# Fitting a nanobody to a clostridial thioredoxin

A glutamate on one of this target's helices sits at the centre of the binding site, where it meets both side chains and backbone from a nanobody's CDR2 loop. The target is thioredoxin from an uncultured Clostridium species, and the binder is a 126-residue nanobody (VHH). All structures and binding effects here are computed estimates that experiments would have to confirm.

Target sequence: MMKSLNENEFKQEVLDKKGLVVVDFYADWCGSCQKLGPVLEELESEMENVTFIKANVDNCSDLSDEYDITNIPAILIFKDGVLQEKTVGFKPKVAMIELINKVL

Starting nanobody: EVQLLESGGGLVQAGDSLRLSCAASGRTYSISAMGWFRQAPGKEREFVAAIYWMLGYTYYADSVKGRFTISRDNAKNTVYLQMNSLKPEDTAIYYCAARSKSRWGPINPEESYNYWGQGTQVTVSS

In silico complex, binder last:
């Protein structure tokens, strides 16, 4: 199960973390987010070098503002705390793997 | 467009404190981070401190850690640099910088910042 991020954990779980961190910005009311969730859960089980975290925009307003999250689902990929990729909308597993591999 | 205006520079003695201010105007909602850089005579401009605009996390150059504090007042669109225990080595032109939400990268290189002030002189005599 993907970790659900508390807004006050962002620095230690993302900015200060070495390696790749994939952050899924979502909301419970978002249908496309519900389709993306299972894709990311599957990737989490297959990619042990990559940390997967989800952030509920209804509970993470400052974080969402900081990264200009205006549409969801949004996927942000950090490497060693530095944002490398930001994408919006549902993506199937193959596309997500390609996106992640491009920043490895 | 974002415009940045520094103030608070001046001449002080070693050991003194000084507070710099940088007021942002224009499209300030687009700012993701603000910071301070400085350029001493004959040297390249170097990172001093930065703050994430909404999250409030702060970062400092090793040479100023423990002496300088960056803070922000989002309501006034202003960032501050409190400089304590000043040394002659802190003498420089101090530049305010801002990074838009469209810019990515590490917080400390000047290439991560796309808006710059004109600078304010700080001179620390021994």
């Amino acid at each position: 199960m993907m970790k659900s991020l508390n807004e006050n954990e962002f620095k230690q779980e993302v900015l200060d973390k070495k390696g790749l961190v994939v952050v899924d910005f979502y909301a419970d009311w978002c249908g496309s987010c519900q389709k993306l969730g299972p894709v990311l859960e599957e990737l989490e089980s297959e990619m042990e070098n990559v940390t997967f975290i989800k952030a509920n925009v209804d509970n993470c307003s400052d974080l969402s503002d900081e990264y200009d999250i205006t549409n969801i689902p949004a996927i942000l990929i950090f490497k060693d705390g530095v944002l490398q990729e930001k994408t919006v909308g549902f993506k199937p597993k193959v596309a997500m793997i390609e996106l992640i591999n491009k920043v490895l | 467009e974002v415009q940045l205006l520094e103030s608070g520079g001046g001449l002080v003695q070693a050991g003194d404190s000084l507070r710099l201010s940088c007021a942002a105007s224009g499209r300030t909602y687009s700012i993701s981070a603000m910071g301070w850089f400085r350029q001493a005579p004959g040297k390249e401009r170097e990172f001093v401190a930065a703050i994430y605009w909404m999250l409030g996390y702060t970062y400092y150059a090793d040479s100023v850690k423990g002496r300088f504090t960056i803070s922000r007042d989002n309501a006034k669109n202003t960032v501050y640099l409190q400089m304590n225990s000043l040394k002659p080595e802190d003498t420089a032109i101090y530049y305010c910088a801002a990074r838009s939400k469209s810019r990515w990268g590490p917080i400390n290189p000047e290439e991560s910042y796309n808006y710059w002030g004109q600078g304010t002189q700080v001179t620390v005599s021994s």

Numbering runs sequentially along each chain, without an antibody scheme. That central glutamate is Glu66. The nanobody's CDR2 covers it and the neighbouring helical surface, while CDR3 reaches the target's Asp65, Asp68 and the strand from Val82 to Lys86. Each variant is compared with the parent sequence, meaning the best design so far.

## 1. Positions 33 and 104

Q: What happens with proline in place of Ala33 and phenylalanine in place of Trp104?

A: The variant is more likely to bind, by the model, and becomes the parent sequence. Phe104 in CDR3 covers the same target strand as tryptophan did, Leu83 through Lys86. Position 33 in CDR1 makes no steady contact either way, but its neighbour Ser32 gains a hydrogen bond to the target's Glu66. Proline may steady that loop, although neither mutation can claim the gain alone.

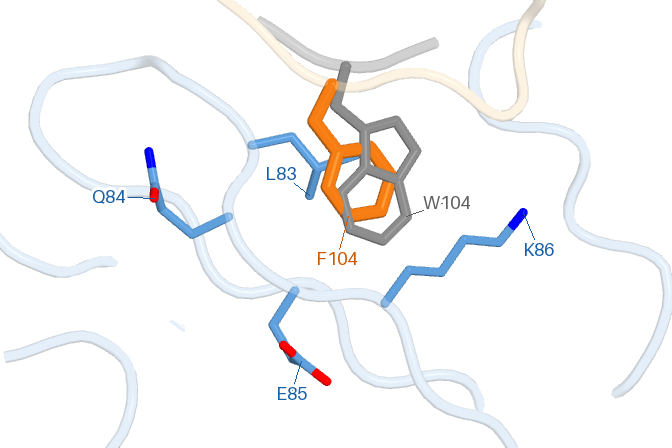
Phenylalanine (orange, new) in place of Trp104 (gray, old), beside the target's Leu83, Gln84, Glu85 and Lys86 (blue). Only one of the repeated predictions is pictured each time, with dashes for its possible hydrogen bonds; a bond that most other predictions lack is treated as absent in the text.

## 2. Positions 57 and 105

Q: How about threonine in place of Tyr57 and serine in place of Gly105?

A: This pair comes out far behind in the prediction, and the model cannot place it reliably. In the parent, Tyr57 of CDR2 rests against the target's Lys11 and Leu15, while Gly105 of CDR3 grazes Val82 and Leu83. Lost nonpolar contact or a less flexible CDR3 could be responsible.

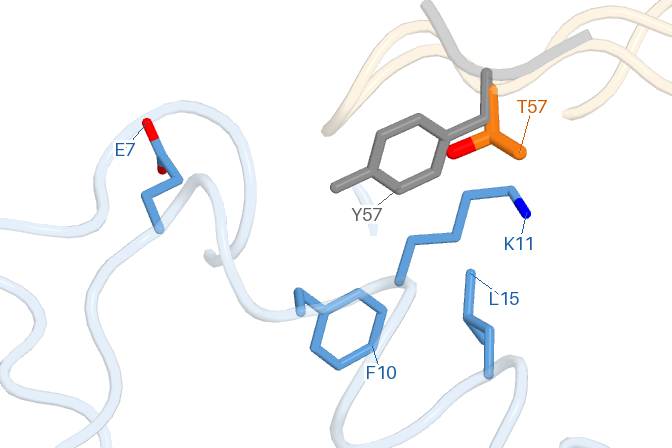
Threonine in place of Tyr57, overlaid on the parent's pose near the target's Lys11 and Leu15.

## 3. Positions 55 and 101

Q: What follows from lysine in place of Leu55 and tyrosine in place of Lys101?

A: By the model, binding becomes much less likely. No dependable arrangement emerges. The parent's Leu55 nestles among the target's Phe10, Asp62, Leu63 and Glu66, and its Lys101 forms a salt bridge with Asp65. The variant puts a charge at a partly greasy spot and removes one from an acidic spot, and either could hurt.

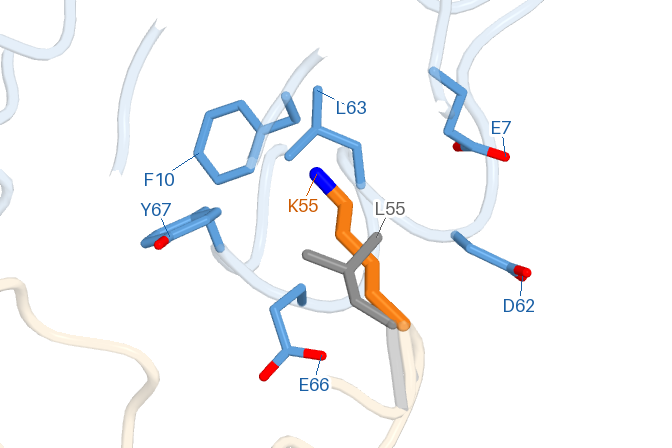
Lysine in place of Leu55, overlaid on the parent's pose near the target's Phe10, Asp62, Leu63 and Glu66.

## 4. Positions 29 and 105

Q: What do histidine in place of Tyr29 and arginine in place of Gly105 do?

A: They leave the design far behind in the prediction. Position 29 in CDR1 has no steady contact before or after, and Arg105 only brushes the target's Val82. CDR2 gains contacts with Glu7, Lys11 and Leu15, but the binder's Lys101 loses Asp68 and Phe104 loses Lys86. This suggests that CDR3 shifts, perhaps to accommodate arginine.

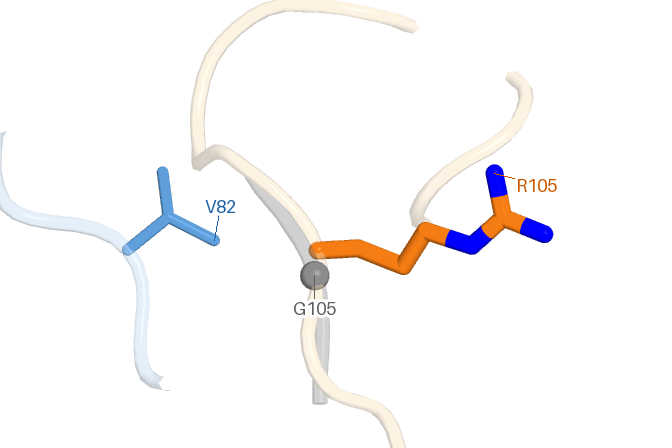
Arginine in place of Gly105, beside the target's Val82.

## 5. Positions 52 and 105

Q: And aspartate in place of Tyr52, together with arginine in place of Gly105?

A: The model rates this variant much less likely to bind and settles on no clear complex. Tyr52 in CDR2 normally lies against the target's Glu66, which could repel an aspartate. Arg105 is also present, so the cause remains uncertain.

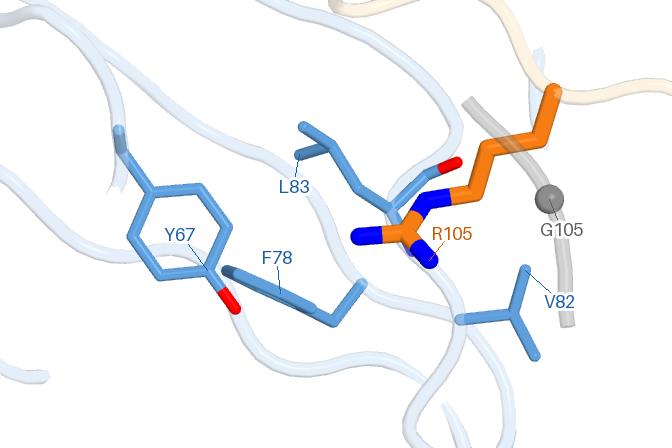
Arginine in place of Gly105, overlaid on the parent's pose near the target's Tyr67, Phe78, Val82 and Leu83.

## 6. Position 52

Q: What is the effect of arginine in place of Tyr52?

A: The prediction puts it far behind, with no trustworthy binding geometry. A positive charge near the target's Glu66 looks attractive on paper, but the tyrosine ring probably provides a flat packing surface that a flexible, charged chain cannot supply.

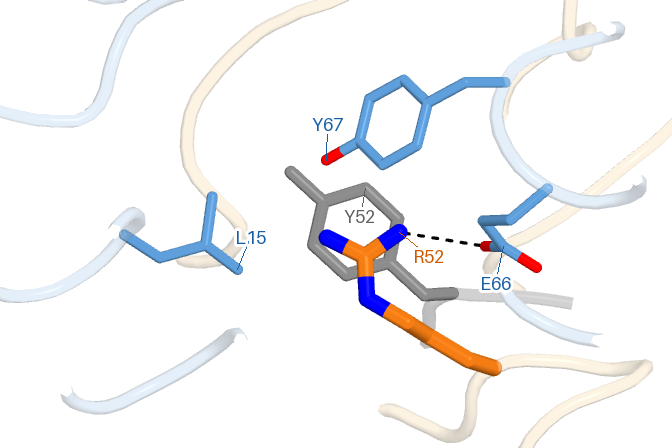
Arginine in place of Tyr52, with the target's Leu15, Glu66 and Tyr67.

## 7. Positions 54 and 106

Q: How do lysine in place of Met54 and leucine in place of Pro106 fare?

A: Together they make binding much less likely, by the model. Lys54 in CDR2 keeps methionine's contacts with the target's Asp62, Asp65 and Glu66 and adds a salt bridge to Asp65. Leu106 in CDR3 still touches Val82. These contacts do not explain the drop, though losing proline might loosen the loop.

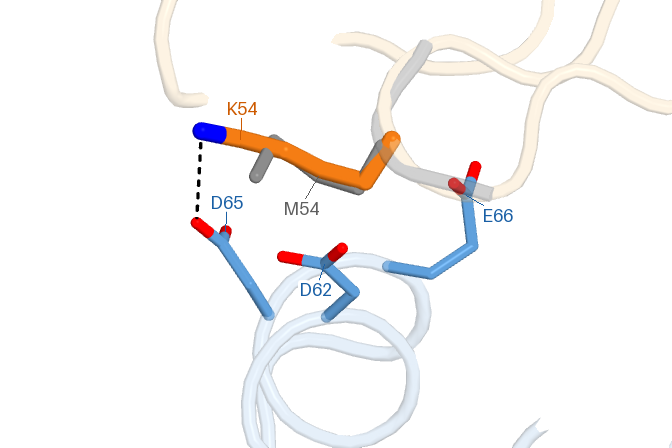
Lysine in place of Met54, with the target's Asp62, Asp65 and Glu66.

## 8. Position 55

Q: What changes with histidine in place of Leu55?

A: The design falls far behind in the prediction. His55 still touches the target's Glu66, but leucine's contacts with Phe10, Asp62 and Leu63 are gone, as is the backbone hydrogen bond to Glu66. A flat, polar ring seems a poor match for a recess that suits a branched hydrocarbon.

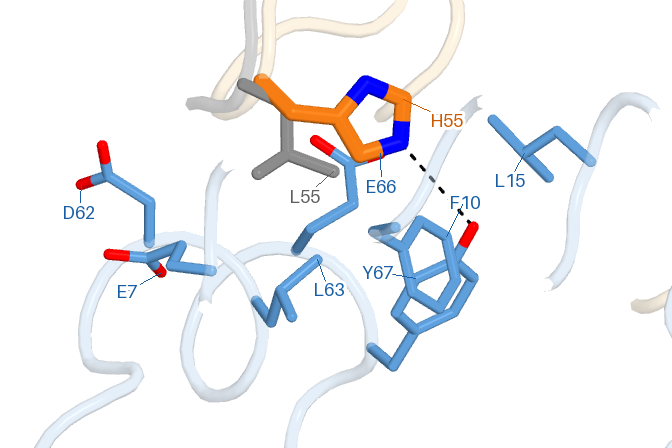
Histidine in place of Leu55, near the target's Phe10, Asp62, Leu63 and Glu66.

## 9. Position 101

Q: Where does arginine in place of Lys101 leave the design?

A: It is less likely to bind, by the model. Arginine keeps the hydrogen bond to the backbone of the target's Asp65 and the contact with Asp68, but the salt bridge moves from Asp65 to Asp68. The charge is unchanged, so the broader, longer side chain may simply fit less well.

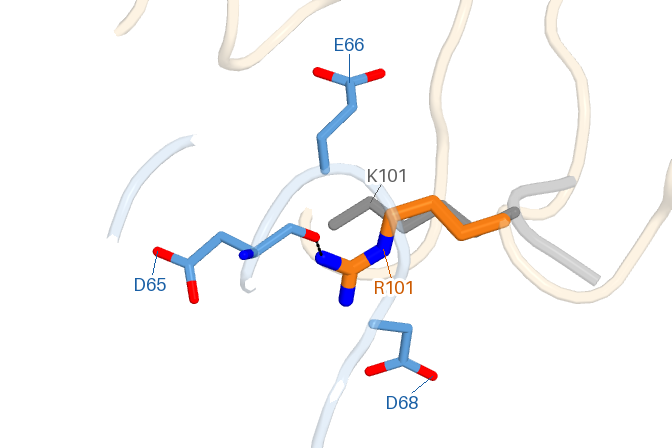
Arginine in place of Lys101, with the target's Asp65, Glu66 and Asp68.

## 10. Position 57

Q: What about asparagine in place of Tyr57?

A: This mutation lands far behind in the prediction, and the nanobody's placement becomes uncertain. A short, polar amide probably offers too little nonpolar surface to the target's Leu15 and the hydrocarbon stem of Lys11, both of which tyrosine touches.

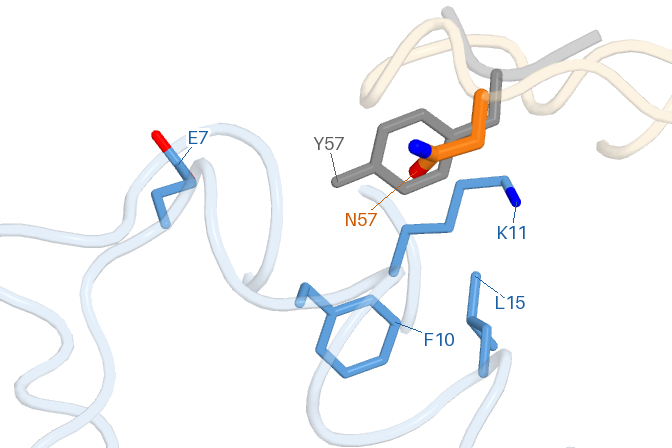
Asparagine in place of Tyr57, near the target's Phe10, Lys11 and Leu15.

## 11. Position 54

Q: How does the model respond to histidine in place of Met54?

A: The variant comes out ahead in the prediction, so His54 joins Pro33 and Phe104 in the parent sequence. It touches the same target residues as methionine, Asp62, Asp65 and Glu66, and keeps the backbone hydrogen bond to Glu66. Those contacts alone do not explain the gain, but a compact polar ring may suit this acidic surface better.

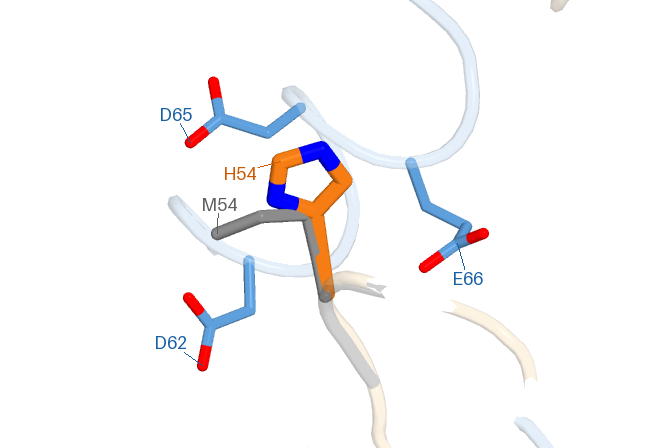
Histidine in place of Met54, with the target's Asp62, Asp65 and Glu66.

## 12. Positions 59 and 104

Q: What results from valine in place of Tyr59 and tryptophan in place of Phe104?

A: The prediction is about level, and the parent stays. Position 59 in CDR2 loses its faint contact with the target's Lys11 and Leu15, while the binder's Tyr52 picks up Leu15. Trp104 covers Leu83 through Lys86 just as phenylalanine does. Either ring appears acceptable there, unless the mutations offset each other.

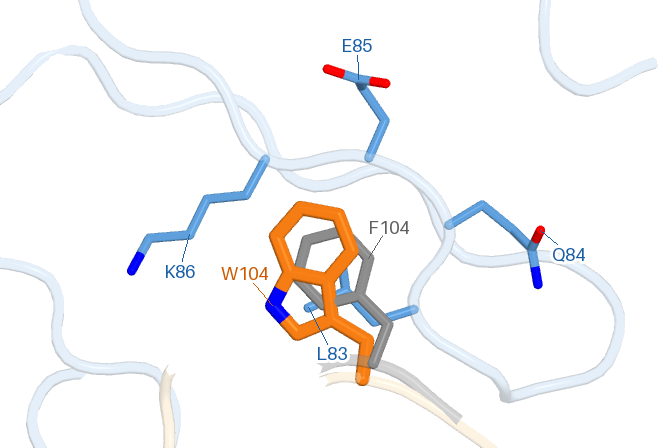
Tryptophan in place of Phe104, beside the target's Leu83, Gln84, Glu85 and Lys86.

## 13. Position 57

Q: What does tryptophan in place of Tyr57 bring?

A: By the model, it makes binding less likely. In the current parent, Tyr57 hydrogen-bonds to the backbone of the target's Lys11. Tryptophan loses that bond, keeps touching Lys11 and Leu15, and reaches Phe10. Meanwhile the binder's Leu55 trades Phe10 for Glu7, suggesting that the larger ring crowds its neighbour.

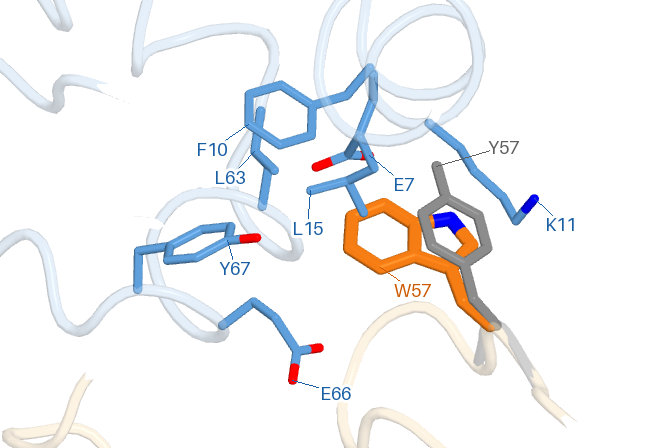
Tryptophan in place of Tyr57, near the target's Glu7, Phe10, Lys11 and Leu15.

## 14. Position 57

Q: And valine in place of Tyr57?

A: It is about as likely to bind, by the model, and tyrosine is retained. Valine touches only the target's Lys11, without the hydrogen bond, and the binder's Phe104 loses Glu85. Neighbours seem to compensate: Tyr52 reaches the target's Leu15, while Tyr59 meets Lys11 and hydrogen-bonds to Asp16. Given asparagine's result, nonpolar character may matter more here than a ring.

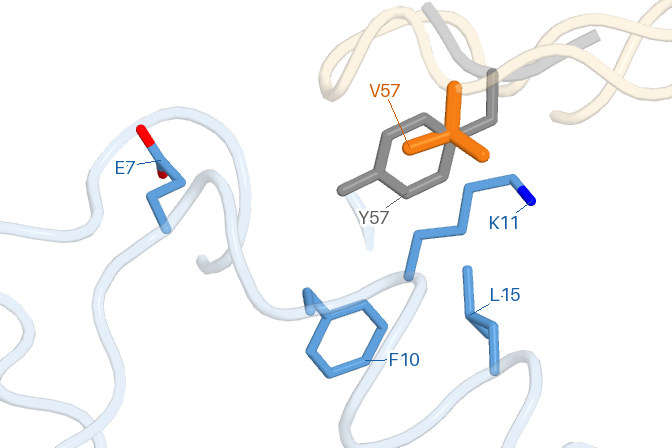
Valine in place of Tyr57, near the target's Lys11 and Leu15.

## 15. Position 55

Q: How does tyrosine in place of Leu55 compare?

A: It trails far behind in the prediction. Tyrosine keeps the target's Phe10, Leu63 and Glu66, exchanges Asp62 for Glu7, and adds hydrogen bonds to the backbone of Glu7 and Lys11. Elsewhere, the binder's Lys101 gains a salt bridge with Asp68, but His54 loses Asp62 and Phe104 loses Glu85. The bulky ring may unseat the loops despite the added bonds.

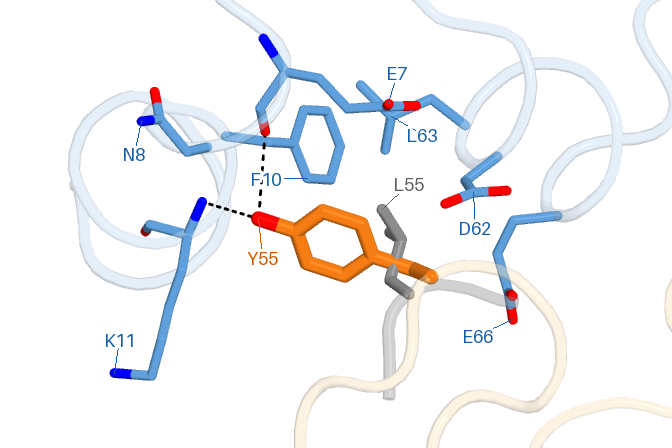
Tyrosine in place of Leu55, near the target's Glu7, Phe10, Lys11, Leu63 and Glu66.

## 16. Position 52

Q: What happens with glutamate in place of Tyr52?

A: Binding is much less likely, by the model, which finds no convincing way to seat the nanobody. Repulsion from the target's Glu66 is plausible. Since arginine also fares badly, however, the shared problem is probably exchanging a ring for a charge.

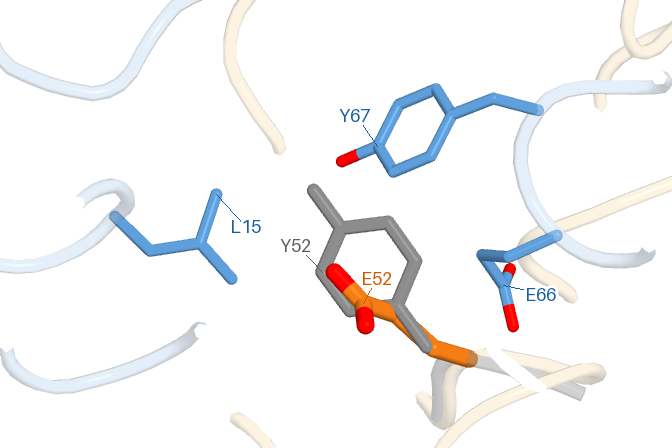
Glutamate in place of Tyr52, overlaid on the parent's pose near the target's Leu15, Glu66 and Tyr67.

## 17. Positions 52 and 59

Q: What comes of phenylalanine in place of Tyr52 and glycine in place of Tyr59?

A: The pair comes out behind in the prediction. Phe52 still lies against the target's Glu66, consistent with a ring helping to hold the complex together. Gly59 gives up the light contact with Lys11 and Leu15. The cost could lie in the missing hydroxyl at 52 or in glycine destabilising CDR2.

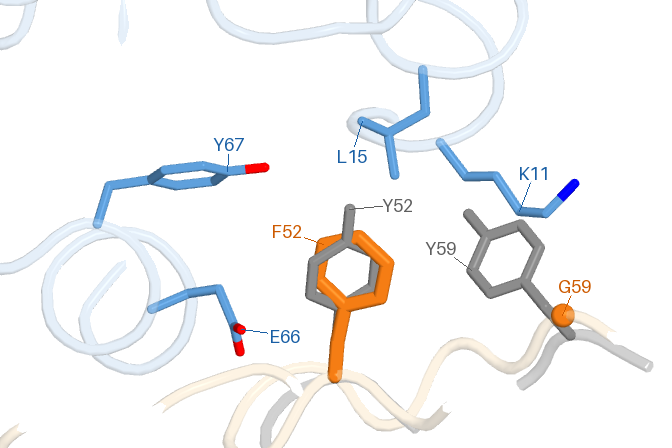
Phenylalanine in place of Tyr52 and glycine in place of Tyr59, with the target's Lys11, Leu15, Glu66 and Tyr67.

## 18. Positions 106 and 112

Q: What is the effect of alanine in place of Pro106 and glycine in place of Ser112?

A: The model finds this variant much less likely to bind and gives it no reliable orientation. The parent's Pro106 rests on the target's Val82, while Ser112 makes no steady contact. Both mutations could make CDR3 floppier, and their effects cannot be separated.

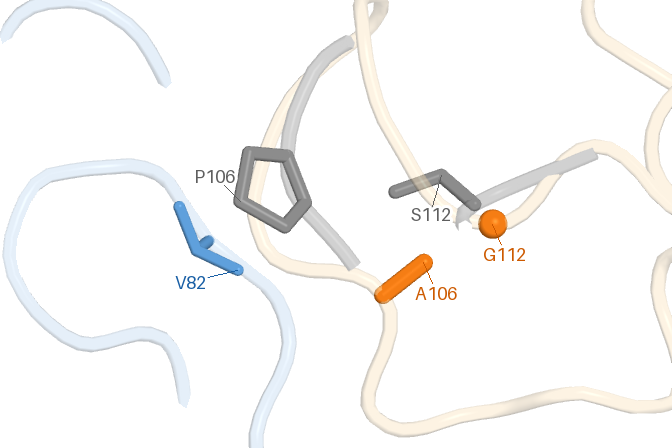
Alanine in place of Pro106, overlaid on the parent's pose beside the target's Val82.

## What this target wants

The best design is variant 11, carrying Pro33, His54 and Phe104. It comes out far ahead of the start in the prediction, with a confidently modelled interface.

Final nanobody: EVQLLESGGGLVQAGDSLRLSCAASGRTYSISPMGWFRQAPGKEREFVAAIYWHLGYTYYADSVKGRFTISRDNAKNTVYLQMNSLKPEDTAIYYCAARSKSRFGPINPEESYNYWGQGTQVTVSS

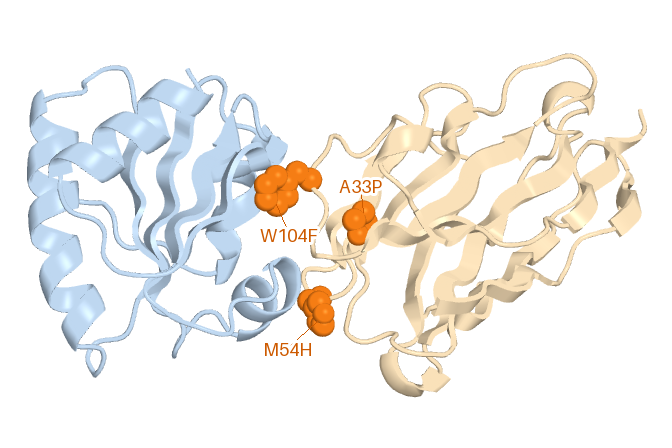
The final complex, with the target pale blue, the binder pale orange and the side chains that differ from the start as orange spheres.

The predictions favor a close fit around the target's Glu66, which meets the binder's Ser32, Tyr52 and Lys101 and hydrogen-bonds with the backbone at 54 and 55. In CDR2, they favor tyrosine at 52, histidine at 54 against the acidic helix, and leucine at 55 against the target's Phe10 and Leu63. Position 57 accepts tyrosine or valine near the target's Lys11.

In CDR3, the model prefers lysine to arginine at 101, beside the target's Asp65 and Asp68, and accepts either tested aromatic ring at 104 along the strand. Gly105 and Pro106 look worth keeping, although they are only ever changed alongside other positions.

The predictions argue against charges at 52, histidine or tyrosine at 55, and asparagine or tryptophan at 57. On this surface, an extra salt bridge or hydrogen bond appears to count for less than side chains that fit without disturbing their neighbours.